# Stepwise replacements in a nanobody against an AB hydrolase-1 protein

The target is the AB hydrolase-1 domain-containing protein from *Adineta steineri*.

Target sequence, possibly one domain of the protein: MPHAKLSAENHNLDLYYELHGSGKTKIIFIMGLMTDGGAWFSQTSFFRDQPEYQCVSYDNRGCGRSSAPLTFKYTTTQMAKDALALIDHLKWTECDVVGVSMGGMIALEFALLAPERILSLTLLATHAGGIACVRENKCQ

Starting nanobody, numbered sequentially along the chain: EVQLVESGGGLVQAGGSLRLFCAASGFTFDDYYDAWLRQAPGKRREWVALIASDGRTNYADSVKDRFTISRDNAKNTVSLQMNSLKPEDTAIYFCARIANADNILWGQGTQVTVSS

A model of the two together, with the target as the first chain:
Amino acid sequence: MPHAKLSAENHNLDLYYELHGSGKTKIIFIMGLMTDGGAWFSQTSFFRDQPEYQCVSYDNRGCGRSSAPLTFKYTTTQMAKDALALIDHLKWTECDVVGVSMGGMIALEFALLAPERILSLTLLATHAGGIACVRENKCQ
Amino acid sequence: EVQLVESGGGLVQAGGSLRLFCAASGFTFDDYYDAWLRQAPGKRREWVALIASDGRTNYADSVKDRFTISRDNAKNTVSLQMNSLKPEDTAIYFCARIANADNILWGQGTQVTVSS
């Protein structure tokens, strides 16, 4: 199913996503504004070929094939709630988070919102730069 | 020119405390996050602490309840209070100011060494 129908807390957003692979290590890719999740195709193709990974890319609210809820504002905080709702829909307990450009803001908001769901946090620049860092692994 | 300058590093005995400071000067972003990261020899750089513009914080599990990030907007500084220090806290500590993944300001780093 390429769409997740999110709850009223996410303004009943109909969120388009693409799931790749079936491994135990989960990765969510968060795109910046004005570009859909298809921009991740190189990364999702690479990790799809790695048997230990399952990754998801998605179109942010109001972008691409996702719906555009009639709300007063689209904040990075709300978009982080959308990301959290997506991993809940997928029944992921924890995941690695990668965000590019403004998607990095959403990733930081996600880390503030639900720190227990985050195994690592990577911020990618559209040019040279960014942050590629890990959080300490949990015991087990 | 906008710059971040760390200070407060040094040598301390296990169980002791240090306070790191990060002073921002020049023009900066309207909305941003401040962070402390660290890198020990032979290890990958890791997140230590994060503070949002509205004061919300996040900490690495290994430093939770021992380290506190705070911001002083009047002085345009970010600090990291480090208590109950352990030898494994030995690292170069970096501050960063993040508007988004394309706009990150880095400090040059300050050494913290915790002796047993």
């Amino acid at each position: 199913m390429p769409h997740a129908k999110l709850s009223a807390e996410n303004h009943n957003l109909d969120l388009y996503y693409e799931l790749h692979g079936s491994g135990k290590t989960k990765i969510i890719f968060i795109m910046g504004l004005m570009t859909d999740g298809g921009a991740w195709f190189s990364q999702t193709s690479f990790f799809r070929d790695q048997p230990e990974y399952q990754c998801v890319s998605y179109d942010n609210r109001g972008c691409g094939r996702s719906s555009a809820p009639l709300t007063f504002k689209y904040t990075t905080t709300q978009m982080a709630k959308d990301a959290l709702a997506l991993i809940d829909h997928l029944k992921w307990t924890e995941c690695d988070v990668v965000g590019v450009s403004m998607g990095g803001m959403i990733a930081l908001e996600f880390a503030l919102l639900a720190p227990e769901r985050i195994l690592s946090l990577t911020l990618l620049a559209t040019h040279a730069g960014g942050i590629a860092c890990v959080r300490e692994n949990k015991c087990q | 020119e906008v710059q971040l300058v760390e200070s407060g590093g040094g040598l301390v005995q296990a169980g002791g405390s240090l306070r790191l400071f990060c002073a921002a000067s020049g023009f900066t972003f309207d909305d941003y996050y401040d962070a402390w990261l660290r890198q020990a020899p032979g290890k990958r750089r890791e997140w230590v602490a994060l503070i949002a513009s509205d004061g919300r914080t996040n900490y690495a599990d290994s430093v939770k309840d021992r380290f506190t990030i705070s911001r002083d907007n009047a002085k345009n500084t970010v600090s990291l209070q480090m208590n109950s220090l352990k030898p494994e806290d030995t690292a170069i500590y970096f501050c960063a100011r993040i508007a988004n993944a394309d706009n990150i300001l880095w400090g040059q780093g300050t050494q913290v060494t915790v002796s047993s």

All structures and binding changes described here come from computer predictions, not laboratory measurements.

## 1. Asp31 to Tyr and Tyr33 to Phe

Changing Asp31 to Tyr and Tyr33 to Phe, both in the binder's CDR1, is predicted to be beneficial. Asp31 has no stable partner, whereas Tyr31 hydrogen-bonds to target Thr76 and Glu109 and rests against Thr76 and Met105. Phe33 gives up a hydrogen bond to target Glu109 but still lies against Met105, Leu108, Glu109 and Leu112.

The new Tyr31 contacts may explain the gain, although neither replacement is tested alone. Both enter the working design.

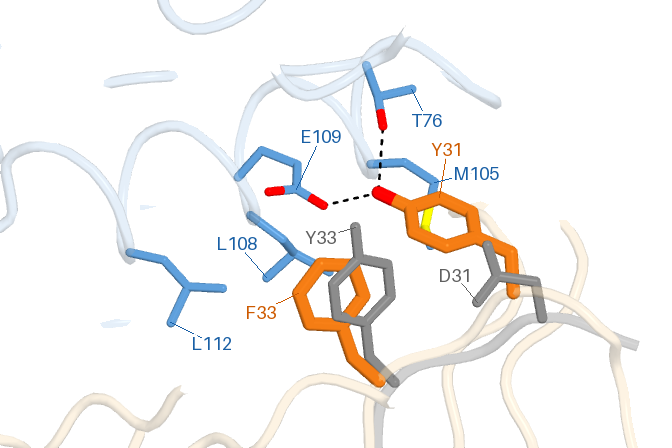
Asp31 to Tyr and Tyr33 to Phe, with old side chains gray, new ones orange, and target Thr76, Met105, Leu108, Glu109 and Leu112 blue. Only one of the repeated predictions is pictured each time, with dashes for its possible hydrogen bonds; the description keeps to bonds found in a majority of the models.

## 2. Arg56 to Val and Asn100 to Asp

Arg56 to Val in CDR2, paired with Asn100 to Asp in CDR3, is expected to hurt badly. In the working design, Arg56 forms a salt bridge with target Glu109 and leans on Leu112, while Asn100 contacts target Met102 and Met105. The variant cannot be placed reliably on the target. Losing the salt bridge and putting a charge beside the methionines could both contribute.

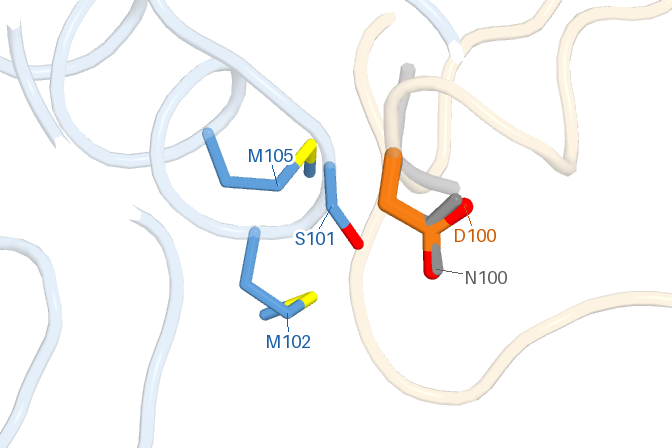
Asn100 to Asp, overlaid on the earlier design's pose, near target Ser101, Met102 and Met105.

## 3. Arg56 to Tyr and Ala101 to Ser

With Arg56 to Tyr and Ala101 to Ser, the modelled interface deteriorates sharply. Ala101 of CDR3 shares a backbone-to-backbone hydrogen bond with target Ser101 and nestles against Leu123 and Leu124. A hydroxyl may suit those leucines poorly, and tyrosine lacks arginine's charge. No dependable binding geometry emerges, and the two effects cannot be separated.

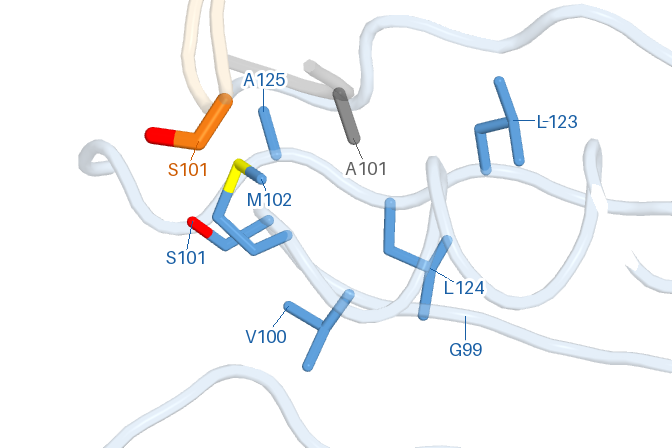
Ala101 to Ser, superimposed on the earlier design's pose, among target residues including Ser101, Leu123 and Leu124.

## 4. Asn100 to Ser

Asn100 to Ser is predicted to boost binding and joins the working design. Asparagine sits against target Met102 and Met105, while serine only grazes them and target Ser101. The contacts alone do not explain the gain. Perhaps a smaller side chain lets CDR3 settle more comfortably.

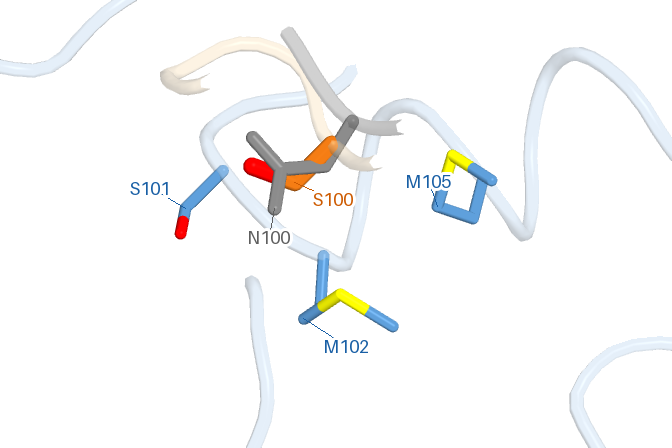
Asn100 to Ser beside target Ser101, Met102 and Met105.

## 5. Ile98 to Trp

Ile98 to Trp in CDR3 is predicted to be strongly deleterious. Isoleucine fits against target Leu108 and Leu123, a natural match of aliphatic side chains. The variant's placement is uncertain, but the much larger indole may not fit that space.

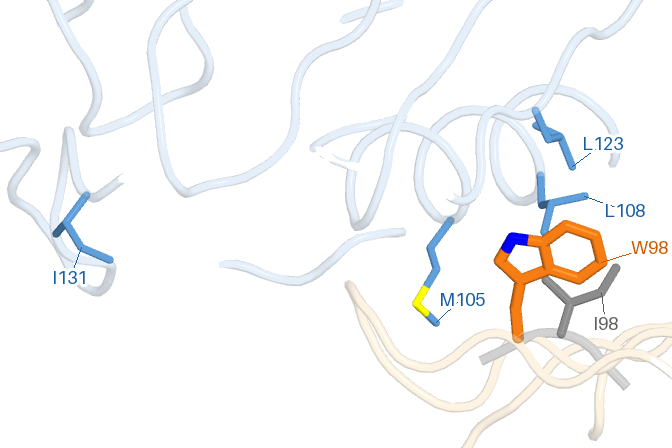
Ile98 to Trp with target Met105, Leu108, Leu123 and Ile131.

## 6. Asn58 to Glu

Changing Asn58 to Glu in CDR2 is predicted to diminish binding greatly. Asn58 hydrogen-bonds to the backbone of target Ala111. Glutamate instead lies against target Pro115, and the binder's framework Trp47 loses its packing against target Leu121. Longer and unable to donate a hydrogen bond, the charged side chain seems a poor substitute for the amide.

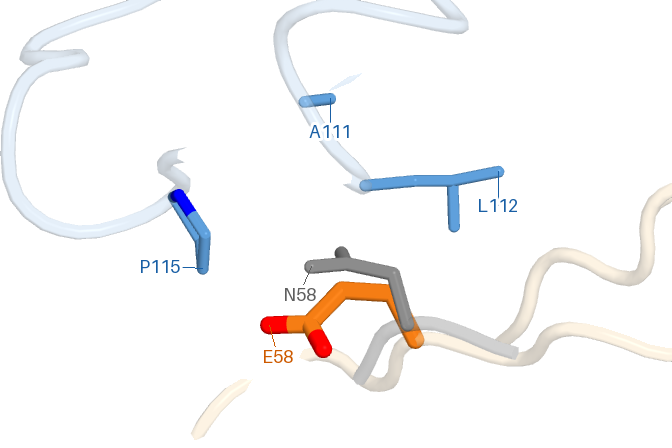
Asn58 to Glu near target Ala111, Leu112 and Pro115.

## 7. Ile98 to Phe

The modelled interface deteriorates severely with Ile98 to Phe. Phenylalanine keeps the hydrophobic character that suits target Leu108 and Leu123, yet the complex has no reliable arrangement. Shape therefore appears to matter here too.

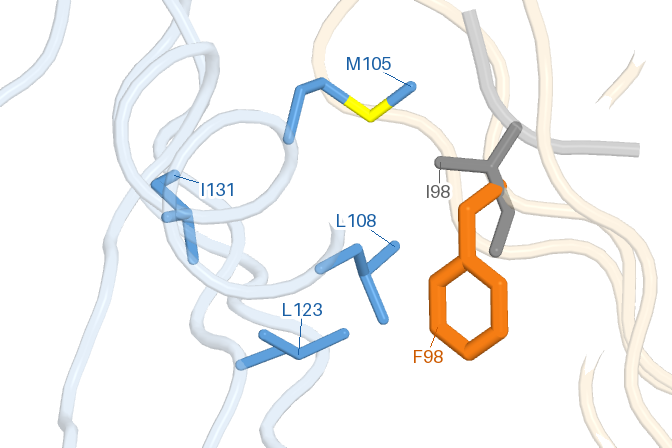
Ile98 to Phe beside target Met105, Leu108, Leu123 and Ile131.

## 8. Ile98 to Tyr

Ile98 to Tyr is expected to hurt greatly. It brings both a ring and a hydroxyl to the position facing the two target leucines. Its contacts cannot be assigned, but since phenylalanine also fares poorly, the ring is the likelier problem.

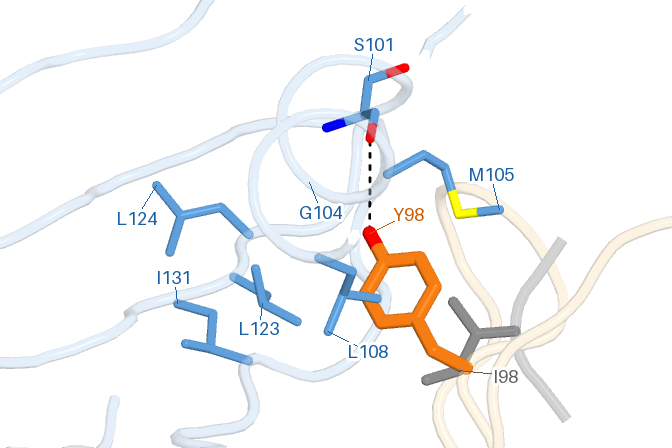
Ile98 to Tyr among target residues including Met105, Leu108, Leu123 and Leu124.

## 9. Ile98 to Glu

Ile98 to Glu is predicted to be highly deleterious. No trustworthy complex results, plausibly because burying a carboxylate against leucines is costly. Together with the aromatic variants, this suggests that the position needs to be both compact and nonpolar. Ile98 stays.

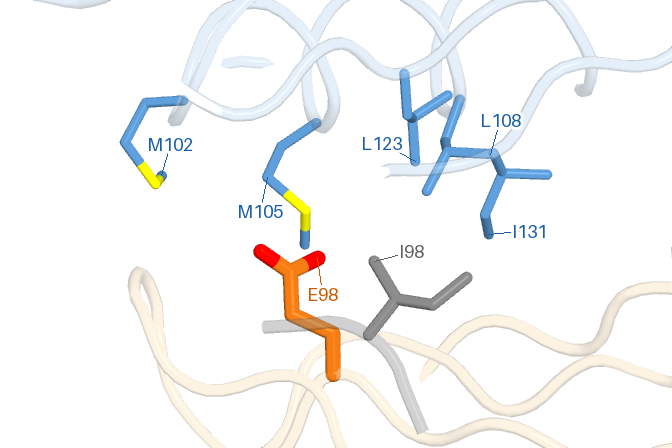
Ile98 to Glu, overlaid on the earlier design's pose, with target Met102, Met105, Leu108, Leu123 and Ile131.

## 10. Asp102 to Trp

Asp102 to Trp in CDR3 is predicted to diminish binding sharply. Aspartate hydrogen-bonds to target Ser101 and Thr126, including the Thr126 backbone, and touches Ala125. The variant's geometry is unresolved, but a bulky indole is unlikely to reproduce this polar network.

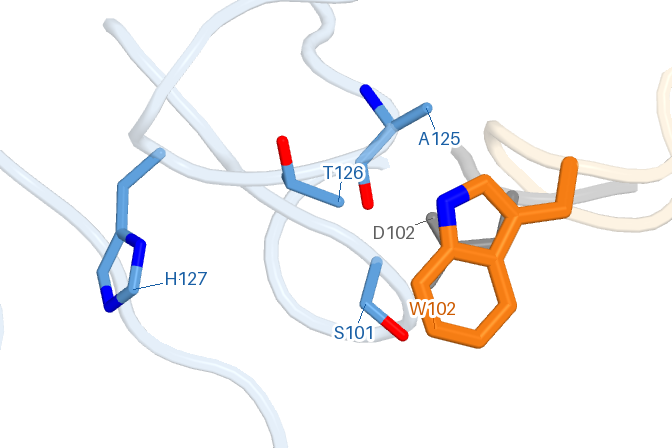
Asp102 to Trp near target Ser101, Ala125, Thr126 and His127.

## 11. Tyr31 to Gly and Asp102 to Asn

Combining Tyr31 to Gly with Asp102 to Asn is expected to hurt severely. Glycine removes the side chain that reaches target Thr76, Met105 and Glu109. Asparagine keeps aspartate's size but changes the charge and hydrogen bonding offered to target Ser101 and Thr126. The binder has no convincing placement, and either replacement could be responsible.

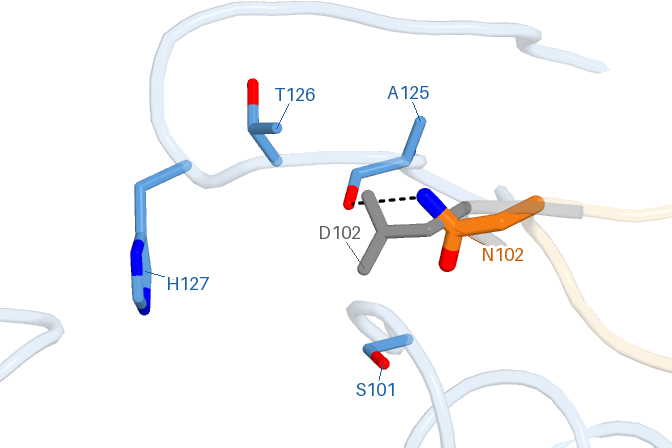
Asp102 to Asn with target Ser101, Ala125, Thr126 and His127.

## 12. Tyr31 to Trp and Thr57 to His

With Tyr31 to Trp and Thr57 to His, the modelled interface deteriorates greatly. Tryptophan lacks the tyrosine hydroxyl suited to target Thr76 and Glu109. Thr57, in CDR2, only brushes target Leu112, but a larger histidine could still disturb its loop. The new contacts are uncertain, and the loss cannot be assigned to one replacement.

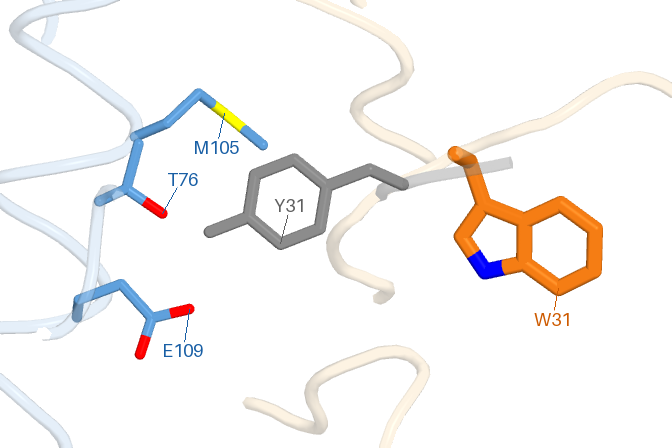
Tyr31 to Trp, superimposed on the earlier design's pose, beside target Thr76, Met105 and Glu109.

## 13. Ser100 to Asp

Ser100 to Asp is predicted to be deleterious. Aspartate makes fuller contact with target Ser101, Met102 and Met105, while the binder's Tyr31 loses its packing against target Thr76. More contact need not help: a charge beside the methionines may be unfavorable and may shift the binder.

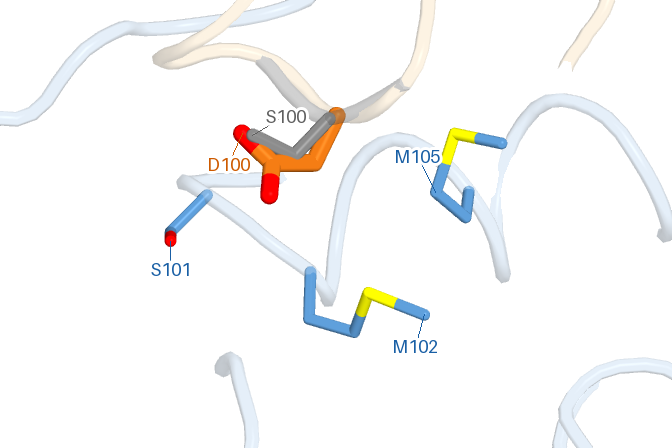
Ser100 to Asp near target Ser101, Met102 and Met105.

## 14. Tyr31 to Asp and Phe33 to Thr

Tyr31 to Asp together with Phe33 to Thr is predicted to diminish binding drastically. The pair strips CDR1 of two rings that cover the target helix from Met105 to Leu112, and the binding mode becomes unclear. Losing that cover is a plausible cause, though each replacement's share is unknown.

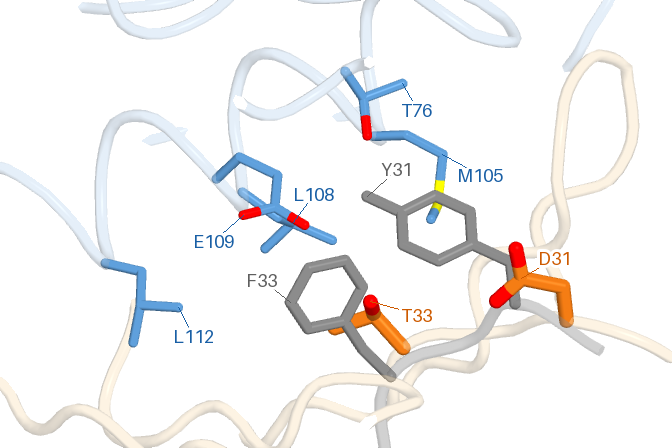
Tyr31 to Asp and Phe33 to Thr with target Thr76, Met105, Leu108, Glu109 and Leu112.

## 15. Asn58 to Gly

Asn58 to Gly is expected to hurt badly. Glycine has no side chain to reach the backbone of target Ala111, and the variant cannot be positioned with confidence. Since glutamate also does poorly, the asparagine hydrogen bond appears important.

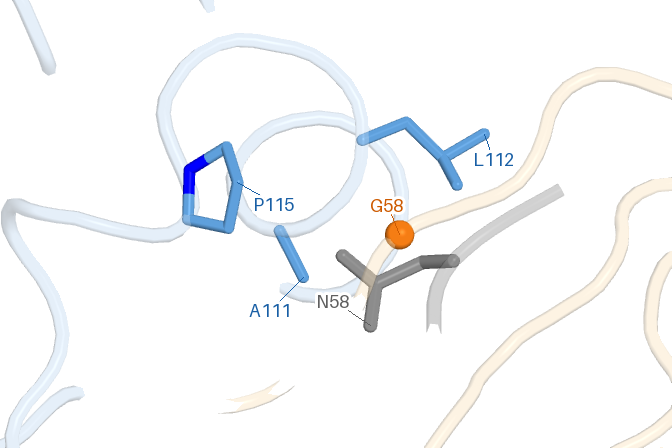
Asn58 to Gly beside target Ala111, Leu112 and Pro115.

## 16. Ser100 to Gly

Ser100 to Gly is predicted to be neutral. Both residues merely skim target Ser101, Met102 and Met105, suggesting that small size matters more here than serine's hydroxyl. The working design keeps Ser100.

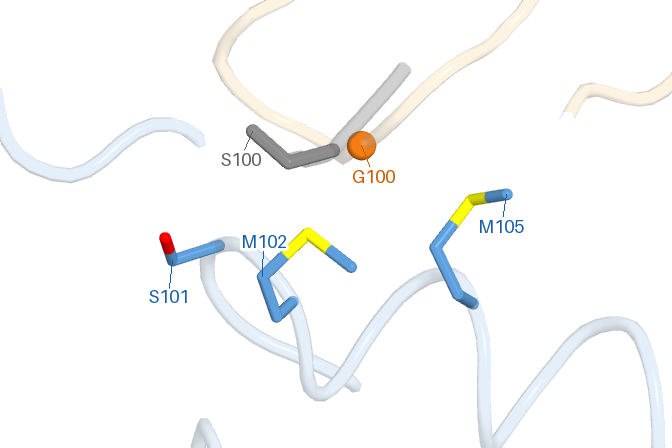
Ser100 to Gly with target Ser101, Met102 and Met105.

## 17. Arg56 to Ser

Arg56 to Ser is predicted to be strongly deleterious. Short, uncharged serine cannot form the salt bridge to target Glu109 and offers little surface to Leu112, and no reliable pose remains. This single replacement suggests that losing arginine may also have hurt variants 2 and 3.

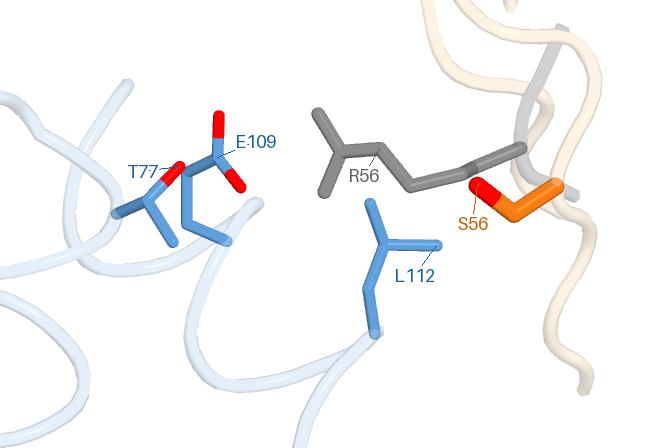
Arg56 to Ser near target Thr77, Glu109 and Leu112.

## 18. Leu50 to Phe

With Leu50 to Phe in CDR2, the modelled interface improves. Phenylalanine retains the contacts with target Leu108 and Leu112 and adds Ala111, although the binder's Trp47 no longer rests against target Cys133. The ring probably covers this nonpolar helix face more fully. Phe50 enters the working design.

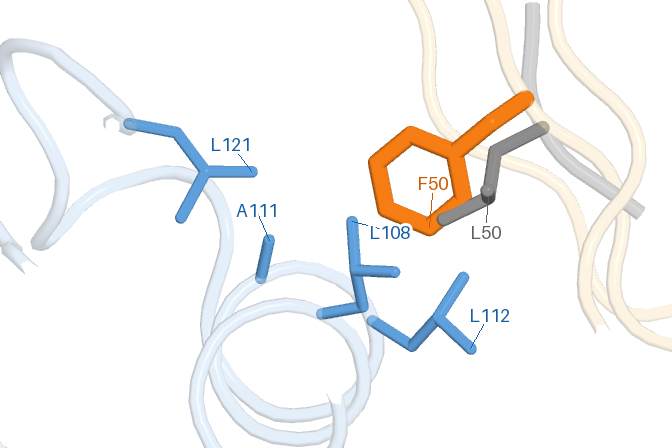
Leu50 to Phe beside target Leu108, Ala111, Leu112 and Leu121.

## The resulting design

The best design carries Asp31 to Tyr, Tyr33 to Phe, Leu50 to Phe and Asn100 to Ser. Its interface is modelled with confidence and is predicted to be far better than the starting one.

Final sequence: EVQLVESGGGLVQAGGSLRLFCAASGFTFDYYFDAWLRQAPGKRREWVAFIASDGRTNYADSVKDRFTISRDNAKNTVSLQMNSLKPEDTAIYFCARIASADNILWGQGTQVTVSS

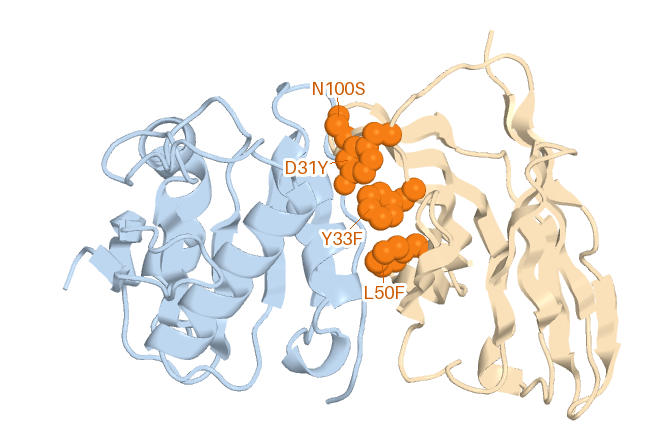
The whole final complex, with the target pale blue, the binder pale orange, and side chains that differ from the start as orange spheres.

## What this target wants from a binder

The predictions favor aromatic and aliphatic cover over the target helix bearing Met105, Leu108, Ala111 and Leu112, supplied by binder Tyr31, Phe33, Phe50 and Ile98. In the framework, Trp47 lies against target Leu108, Leu121, Leu123 and the Val134 to Glu136 loop, while binder Leu37 and Trp106 meet Val134. These framework positions are untested.

They also favor specific polar partners: binder Tyr31 for target Thr76 and Glu109, Arg56 for Glu109, Asn58 for the Ala111 backbone, and Asp102 for Ser101 and Thr126. Binder Ala101 adds a backbone hydrogen bond to target Ser101, and binder position 100 does best with a small serine or glycine.

The replacements to avoid, by these predictions, are aromatics or glutamate at binder position 98, aspartate at 100, tryptophan at 102, and those that remove Arg56 or Asn58. Replacing Tyr31, Phe33, Thr57 or Ala101 also looks risky, but that evidence comes only from paired changes.